# Side-chain swaps in a minibinder against ribosomal protein L13

The binder covers a patch of helices and loops on 50S ribosomal protein L13 from the Patescibacteria group. This surface mixes small hydrophobic side chains with charged ones and stretches of accessible backbone. The binder is a helical, 70-residue protein that faces it with its second and third helices.

Target sequence: MQVKTDNKDYTIDASGKSLGRVSSDAAAALMGKRSPGFLRHIPAGVTVRITNAAKANISVKKLAGKIYTRYSGYPGGLKTERMEQVIAKKGYKEVFRRAVYGMLPGNKLRAGRMKHLIVTE

Starting binder sequence: SRKRREVRRLIRELRRLIRNTPFDEETKRIARRLIRRMEKSEDLDRAIRVLENLLVQLKLERERIEREMQ

Folding the sequences together gives this model.
Amino acid sequence: MQVKTDNKDYTIDASGKSLGRVSSDAAAALMGKRSPGFLRHIPAGVTVRITNAAKANISVKKLAGKIYTRYSGYPGGLKTERMEQVIAKKGYKEVFRRAVYGMLPGNKLRAGRMKHLIVTE
Amino acid sequence: SRKRREVRRLIRELRRLIRNTPFDEETKRIARRLIRRMEKSEDLDRAIRVLENLLVQLKLERERIEREMQ
């Protein structure tokens, strides 16, 4: 009997794949949906790795069309960034981290699940 | 440096591709903006990665345009 119970790593090769598909797969894996015994209220112990993030298929129009918004906490403190700016300043890993964060349910488990995400470029 | 020479080579290739392909104006504007950011960047490894990905993306868009002209 062969059972894939290597509960340490789930690896997703981003080469040529869309940001959305890779991030959705990573989010599902962080929630444990890719392994036996999925329990929504218990953090999965699986490390999720996204590799080759810099080779992802991100269209030129998406680089400029995706806007990230951040509030600085004081009046008039709205800040925006285009995806291309985020990549230039922080790399592809930050774009993937933000995408996965937005696909995880916004509950108390999200922060812990994000700690199990590793993105390499 | 070798990495700065590679950045310059990639930028030349990207600029040639933009000049010779009928990309829409928005695509050209975005690509040129990203090229300018990488040209000024001190992080040469990141610049190379970004420019290489941009080159791939523009070549894919060129192929799409060519198919639609048929």

Nothing here rests on a binding measurement; every structure and outcome is predicted. Each mutant is made from the best design so far and compared with it.

## The polar contacts of helices 2 and 3

The first mutant, p.Arg33Glu, comes out behind in the prediction. Binder Arg33, on helix 2, sits near the like-charged target Arg82, so reversing its charge looks sensible. The mutant cannot be placed reliably on the target, however, leaving no contacts to explain the result.

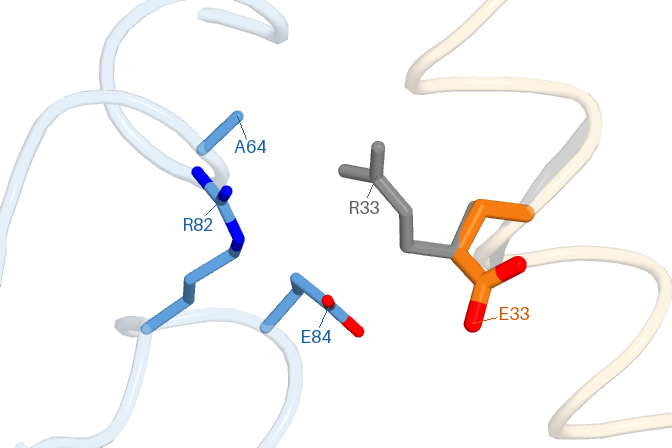
The p.Arg33Glu mutant laid onto the earlier pose near target Ala64, Arg82 and Glu84, with the old side chain gray, the new one orange and target residues blue. These views use one predicted model apiece and draw its polar contacts as dashes; the text goes by what most predictions agree on, which may be fewer bonds.

With p.Gln57Val, predicted affinity decreases sharply. Binder Gln57, on helix 3, hydrogen-bonds to target Asn57 and rests against target Ile58. The mutant has no dependable pose, but valine is short, cannot form that bond and is less suited to a helix, any of which may contribute.

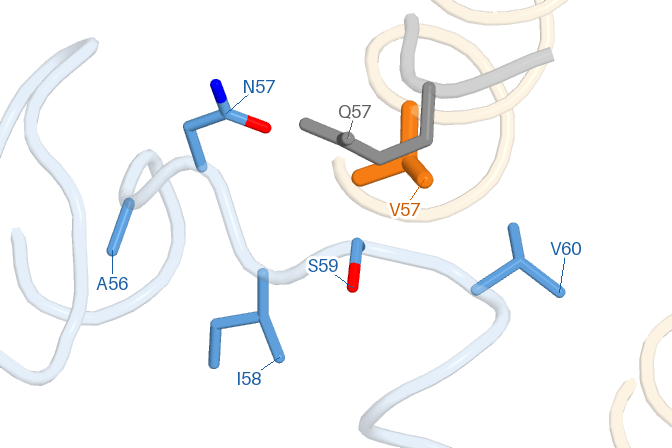
The p.Gln57Val swap beside target Asn57, Ile58 and Ser59.

At the same position, p.Gln57Met underperforms in silico. Methionine has roughly the reach of glutamine but lacks its amide. The binding geometry is again uncertain, though the two swaps together suggest that the loop around target Asn57 favors a hydrogen-bonding partner.

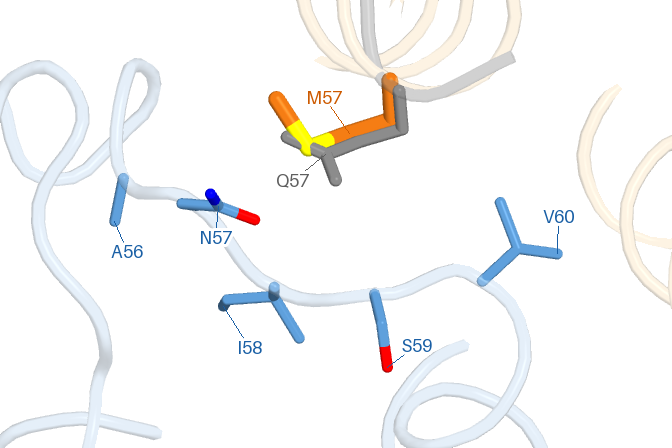
The p.Gln57Met swap beside target Asn57, Ile58 and Val60.

The swap p.Asp43Asn leaves predicted affinity about the same and is not kept. Binder position 43 lies in the loop between helices 2 and 3, where neither the acid nor its neutral amide holds a lasting contact with the target.

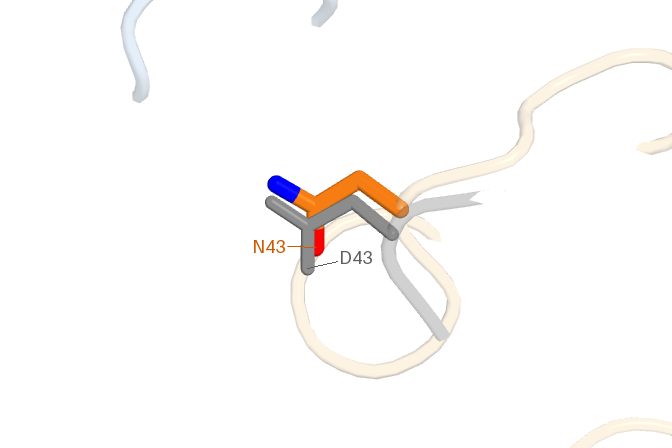
The p.Asp43Asn swap, with no target residue near enough to draw.

The mutant p.Asp24Asn/p.Arg37Lys/p.Arg46Lys is less likely to bind, by the model. In the starting binder, loop residue Asp24 grazes target Lys61, while Arg37 forms a salt bridge with target Glu84 and lies against Gln85 and Ala88. Binder Arg46 hydrogen-bonds to the backbone of target Lys89 and leans on Lys90 and Gly91. Lysine keeps arginine's charge but loses its broad guanidinium group, which may matter here. With no trustworthy pose and three simultaneous swaps, the cause stays open.

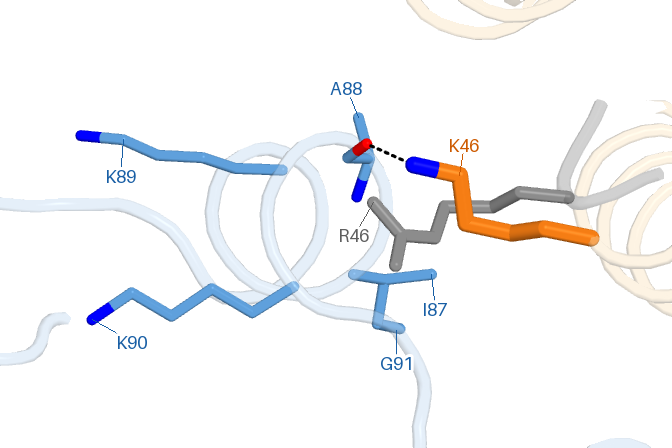
The p.Arg46Lys swap near target Lys89, Lys90 and Gly91.

Next, p.Arg46Leu is predicted to bind more weakly. Leucine at this helix 3 position touches target Lys89, but gives up the backbone hydrogen bond and the contacts with Lys90 and Gly91. New packing between binder Leu34 and target Glu84 apparently does not compensate.

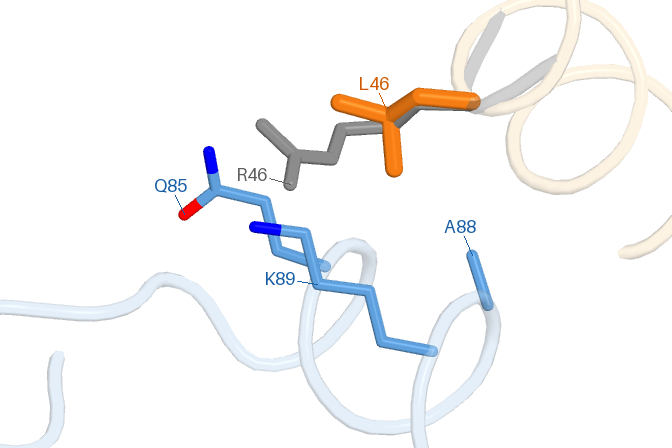
The p.Arg46Leu swap near target Gln85, Ala88 and Lys89, with the old binder laid onto the new pose.

Predicted affinity also decreases with p.Asn53Leu. Binder Asn53, on helix 3, hydrogen-bonds to the backbone of target Ala54 and Ala56 and sits against Tyr92. The mutant's placement is unresolved. Leucine is similar in size but nonpolar, so it would plausibly cover those backbone groups without satisfying them.

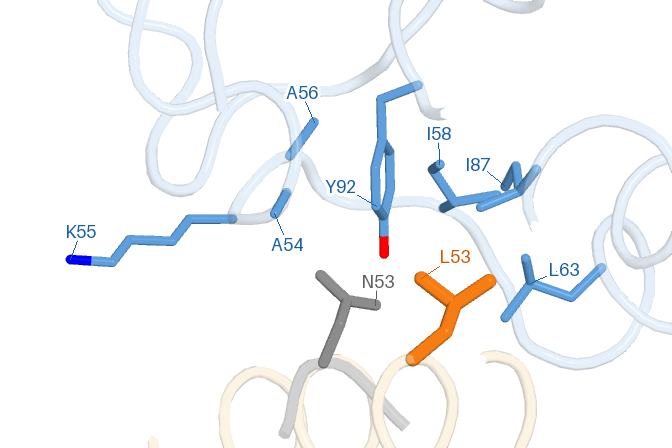
The p.Asn53Leu swap among target Ala54, Ala56 and Tyr92.

## The target surface from Arg82 to Ala88

The mutant p.Arg37Tyr comes out far ahead in the prediction and becomes the best design so far. This helix 2 position trades its salt bridge with target Glu84 for a hydrogen bond to target Arg82, while staying against Gln85 and Ala88. Binder Val50 also gains contact with target Ile87. Tyrosine probably suits the site because its ring can cover the helix surface while its hydroxyl accepts a bond from arginine.

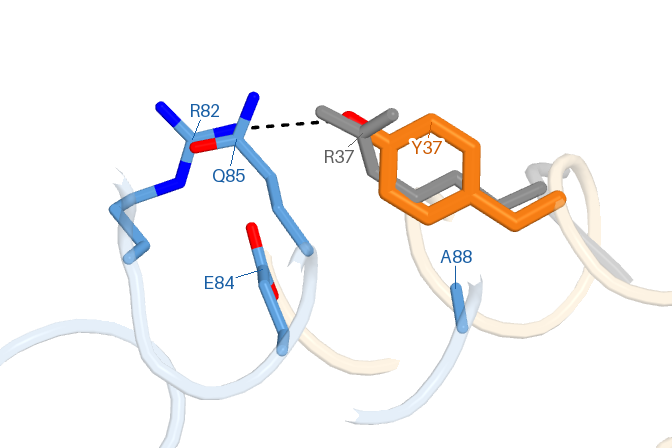
The p.Arg37Tyr swap against target Arg82, Glu84, Gln85 and Ala88.

On that background, p.Met38Ser is predicted to bind much more weakly. Binder Met38 reaches from helix 2 to target Ala88, whereas serine makes no persistent contact. Binder Leu58 also leaves target Val60. New contacts from binder Glu26, Leu34 and Asn53 to target Ala64, Glu84 and Tyr92, respectively, seem a poor substitute for the lost hydrophobic cover.

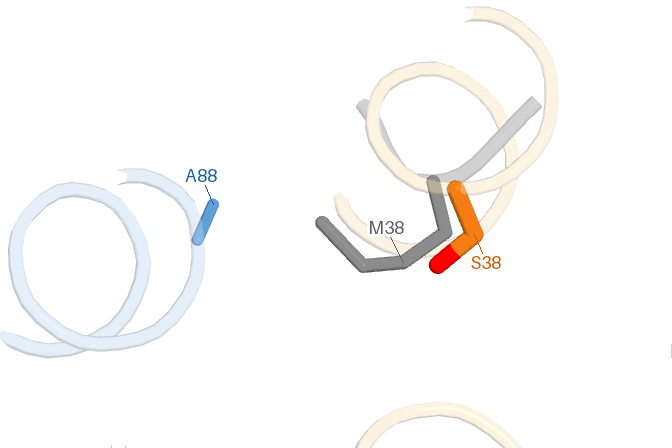
The p.Met38Ser swap next to target Ala88.

The swap p.Val50Leu underperforms by a wide margin in silico. Both side chains meet target Ile87 from helix 3, and binder Leu34 gains contact with target Glu84, so the contacts do not explain the drop. The larger leucine may fit poorly in a tight space.

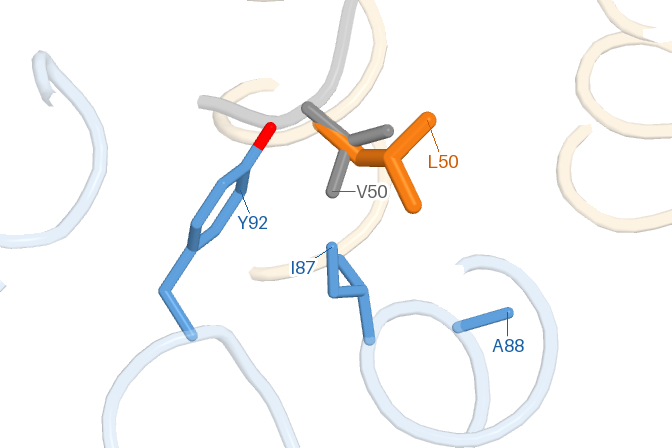
The p.Val50Leu swap near target Ile87, Ala88 and Tyr92.

Repeated with binder Tyr37 in place, p.Arg33Glu comes out behind in the prediction. In this background, binder Arg33 lies near target Arg82 but also forms a salt bridge with target Glu84. Glutamate inverts the arrangement, pairing with Arg82 and facing a like charge in Glu84. Binder Arg29 now approaches target Arg82, and binder Leu58 loses target Val60, although binder Glu26 and Leu34 gain packing. The reversal seems only to relocate the repulsion.

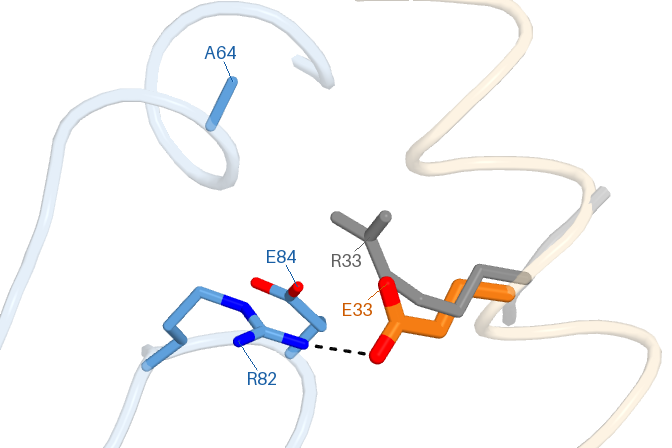
The p.Arg33Glu swap near target Ala64, Arg82 and Glu84.

## Target Asn57 to Ala64 and the interface margins

The mutant p.Leu60Lys is predicted to bind more tightly and is carried forward. Binder Leu60, on helix 3, only brushes target Asn57, whereas lysine hydrogen-bonds to it. A flexible side chain with a polar tip is plausibly a better match for this loop amide.

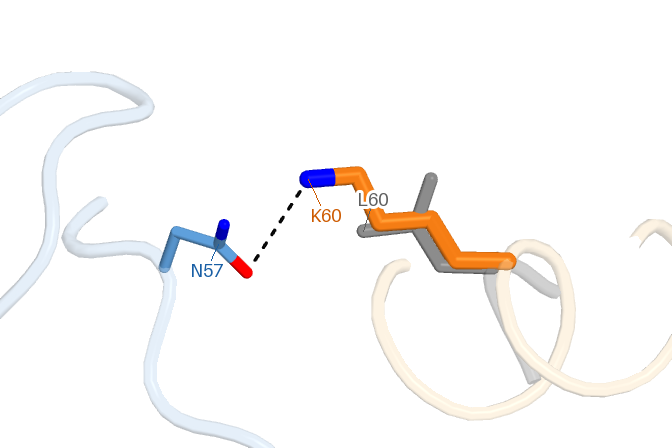
The p.Leu60Lys swap beside target Asn57.

With p.Glu26Lys/p.Ala31Arg/p.Arg33Phe, all on helix 2, predicted affinity decreases steeply. Binder Glu26 lies against target Lys61, but lysine there merely skims Ala64. Binder position 31 loses its faint contact with target Val60, and Phe33 rests on target Glu84 and Gln85 without a salt bridge. Binder Asp24 also loses the salt bridge it has by now with target Lys61, and binder Ile30 parts from target Val60 and Leu63, despite gains at binder positions 34, 37 and 53. Extra positive charge near target Lys61 may unsettle this end of the helix, but no swap is isolated.

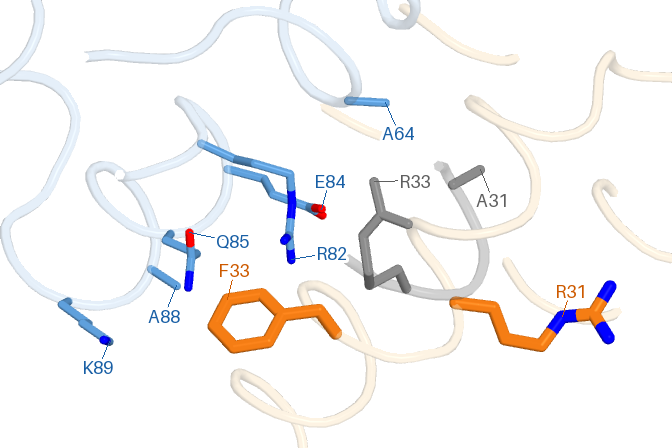
The p.Arg33Phe and p.Ala31Arg swaps, with target Ala64, Arg82, Glu84 and Gln85.

For p.Arg4Glu, the prediction is essentially level, and the swap is not retained. Binder position 4 is on helix 1 and engages the target with neither charge, which fits the lack of effect.

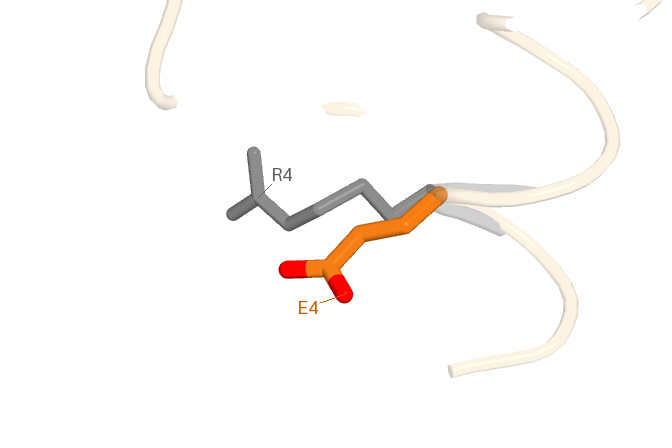
The p.Arg4Glu swap, with no target residue within drawing range.

By the model, p.Ala31Ile is less likely to bind. Binder Ala31 lightly touches target Val60, but the larger isoleucine holds no stable target contact. Binder Ile30 and Leu58 both lose target Val60, and binder Asp24 loses target Lys61, while binder Leu34 gains target Glu84. Added bulk may shift the binder's helices, a reading that also fits the earlier arginine here.

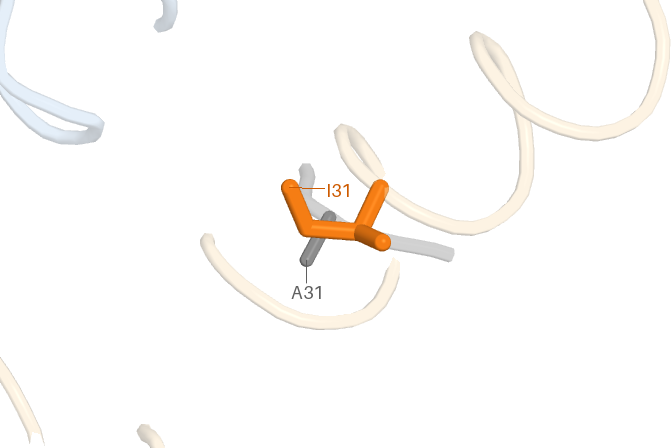
The p.Ala31Ile swap, with no target residue close enough to show.

## Target Glu84 to Lys93

The mutant p.Asp24Thr/p.Arg33Lys/p.Tyr37Met underperforms in silico. Binder Thr24 drops the salt bridge to target Lys61, while binder Lys33 keeps the one to target Glu84. Binder Met37 still covers target Gln85 and Ala88 but lacks the hydrogen bond to Arg82. The lost polar contacts may outweigh new packing by binder Glu26 and Leu34, though their individual costs cannot be separated.

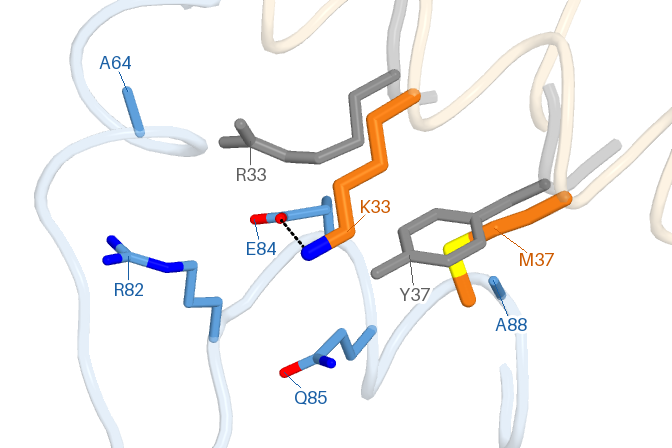
The p.Tyr37Met and p.Arg33Lys swaps near target Arg82, Glu84, Gln85 and Ala88.

Predicted affinity increases with p.Leu34Met/p.Ser41Asn/p.Asp43Asn, and all three swaps join the best design so far. Binder Leu34 only grazes target Leu63 and Glu84, whereas methionine settles against Glu84. In the binder loop, Asn41 makes a hydrogen bond to the backbone of target Ala88 that serine does not. Binder Arg46 also bonds to that backbone, and binder Val50 shifts from target Ile87 to Tyr92. Position 43 still holds no contact and its swap was neutral alone, so the other two are likelier contributors, in unknown shares.

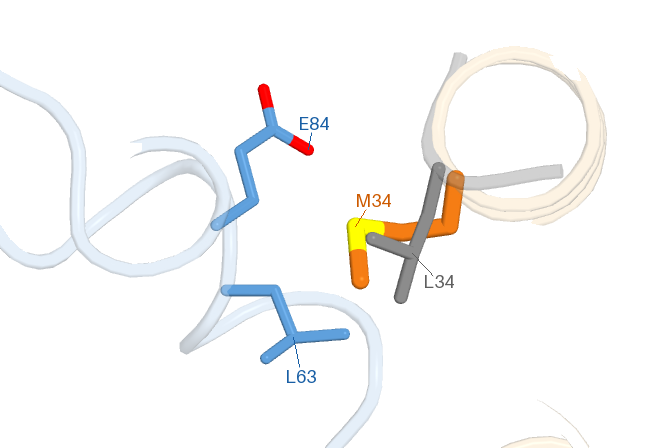
The p.Leu34Met swap near target Leu63 and Glu84.

The swap p.Arg46Val falls far behind in the prediction. Binder Arg46 now hydrogen-bonds to the backbone of target Ala88 and Lys89 and extends along Lys90 and Gly91. Valine scarcely reaches target Ile87 and Ala88. It removes a like-charge approach to target Lys93, and binder Met34 and Leu54 gain contacts with target Leu63 and Val60, respectively. As with leucine at this position, losing the backbone bonding appears to matter more.

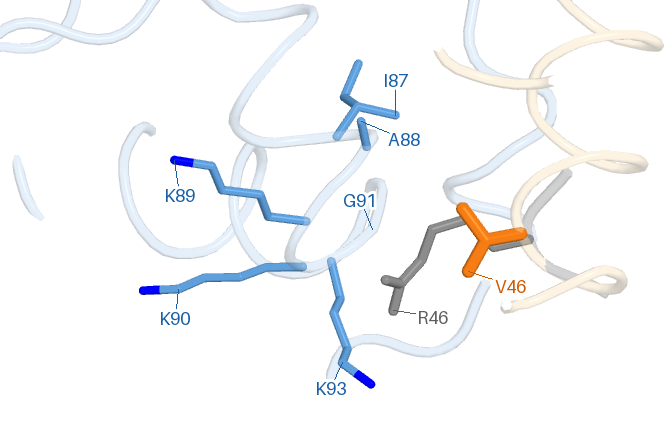
The p.Arg46Val swap near target Ala88, Lys89, Lys90 and Lys93.

The mutant p.Met34Leu/p.Asn41Ser/p.Lys60Leu, which restores three starting residues, is much less likely to bind, by the model. Binder position 34 returns to glancing contact with target Leu63 and Glu84, and Ser41 loses the bond to target Ala88. Binder Lys60 is by now only in marginal contact with target Asn57, as is leucine. The contacts therefore point toward positions 34 and 41, without excluding a role for 60.

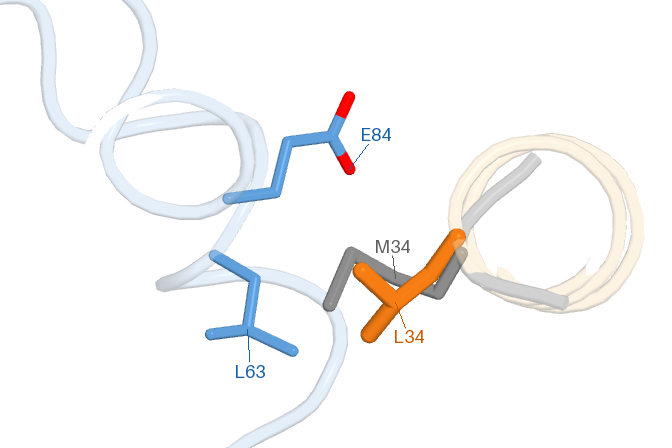
The p.Met34Leu swap near target Leu63 and Glu84.

## The whole interface

The best design overall carries p.Leu34Met/p.Arg37Tyr/p.Ser41Asn/p.Asp43Asn/p.Leu60Lys. It comes out far ahead of the starting binder in the prediction, and its interface is modelled with confidence.

Final binder sequence: SRKRREVRRLIRELRRLIRNTPFDEETKRIARRMIRYMEKNENLDRAIRVLENLLVQLKKERERIEREMQ

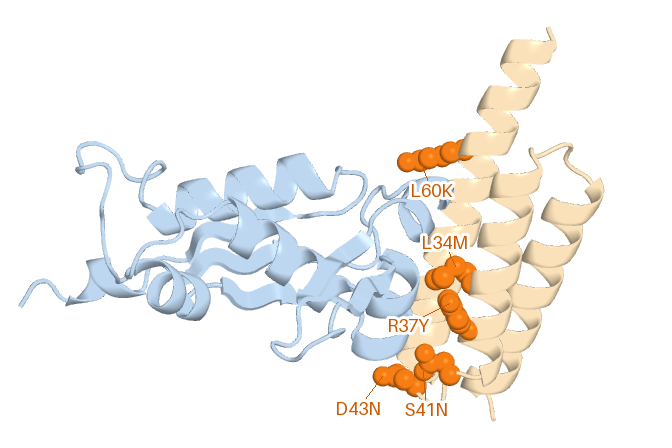
The final complex, with the target pale blue, the binder pale orange and the side chains that differ from the start as orange spheres.

The predictions favor a binder that offers hydrogen bonds to the target's backbone and loop side chains. Binder Arg46 and Asn41 serve the backbone around target Ala88 and Lys89, binder Asn53 serves that of target Ala54 and Ala56, and binder Gln57 pairs with target Asn57. Lysine is favored over leucine at binder position 60, although its hydrogen bond does not persist.

Over the target helix bearing Glu84 and Ala88, the model prefers binder Tyr37, the clearest single gain, which combines packing with a bond to target Arg82. Around it, the binder does best with a long hydrophobic Met38, a compact Val50 and possibly Met34. Near target Val60, the favored arrangement keeps binder Thr27, Ile30 and Leu58 in contact, Ala31 small, and Asp24 paired with target Lys61.

The predictions disfavor nonpolar replacements at binder positions 46, 53 and 57, extra bulk at 31 or 50, and a short polar residue at 38. They also disfavor charge reversal at 33, where the target presents both an acid and a base, so that relieving one repulsion creates another.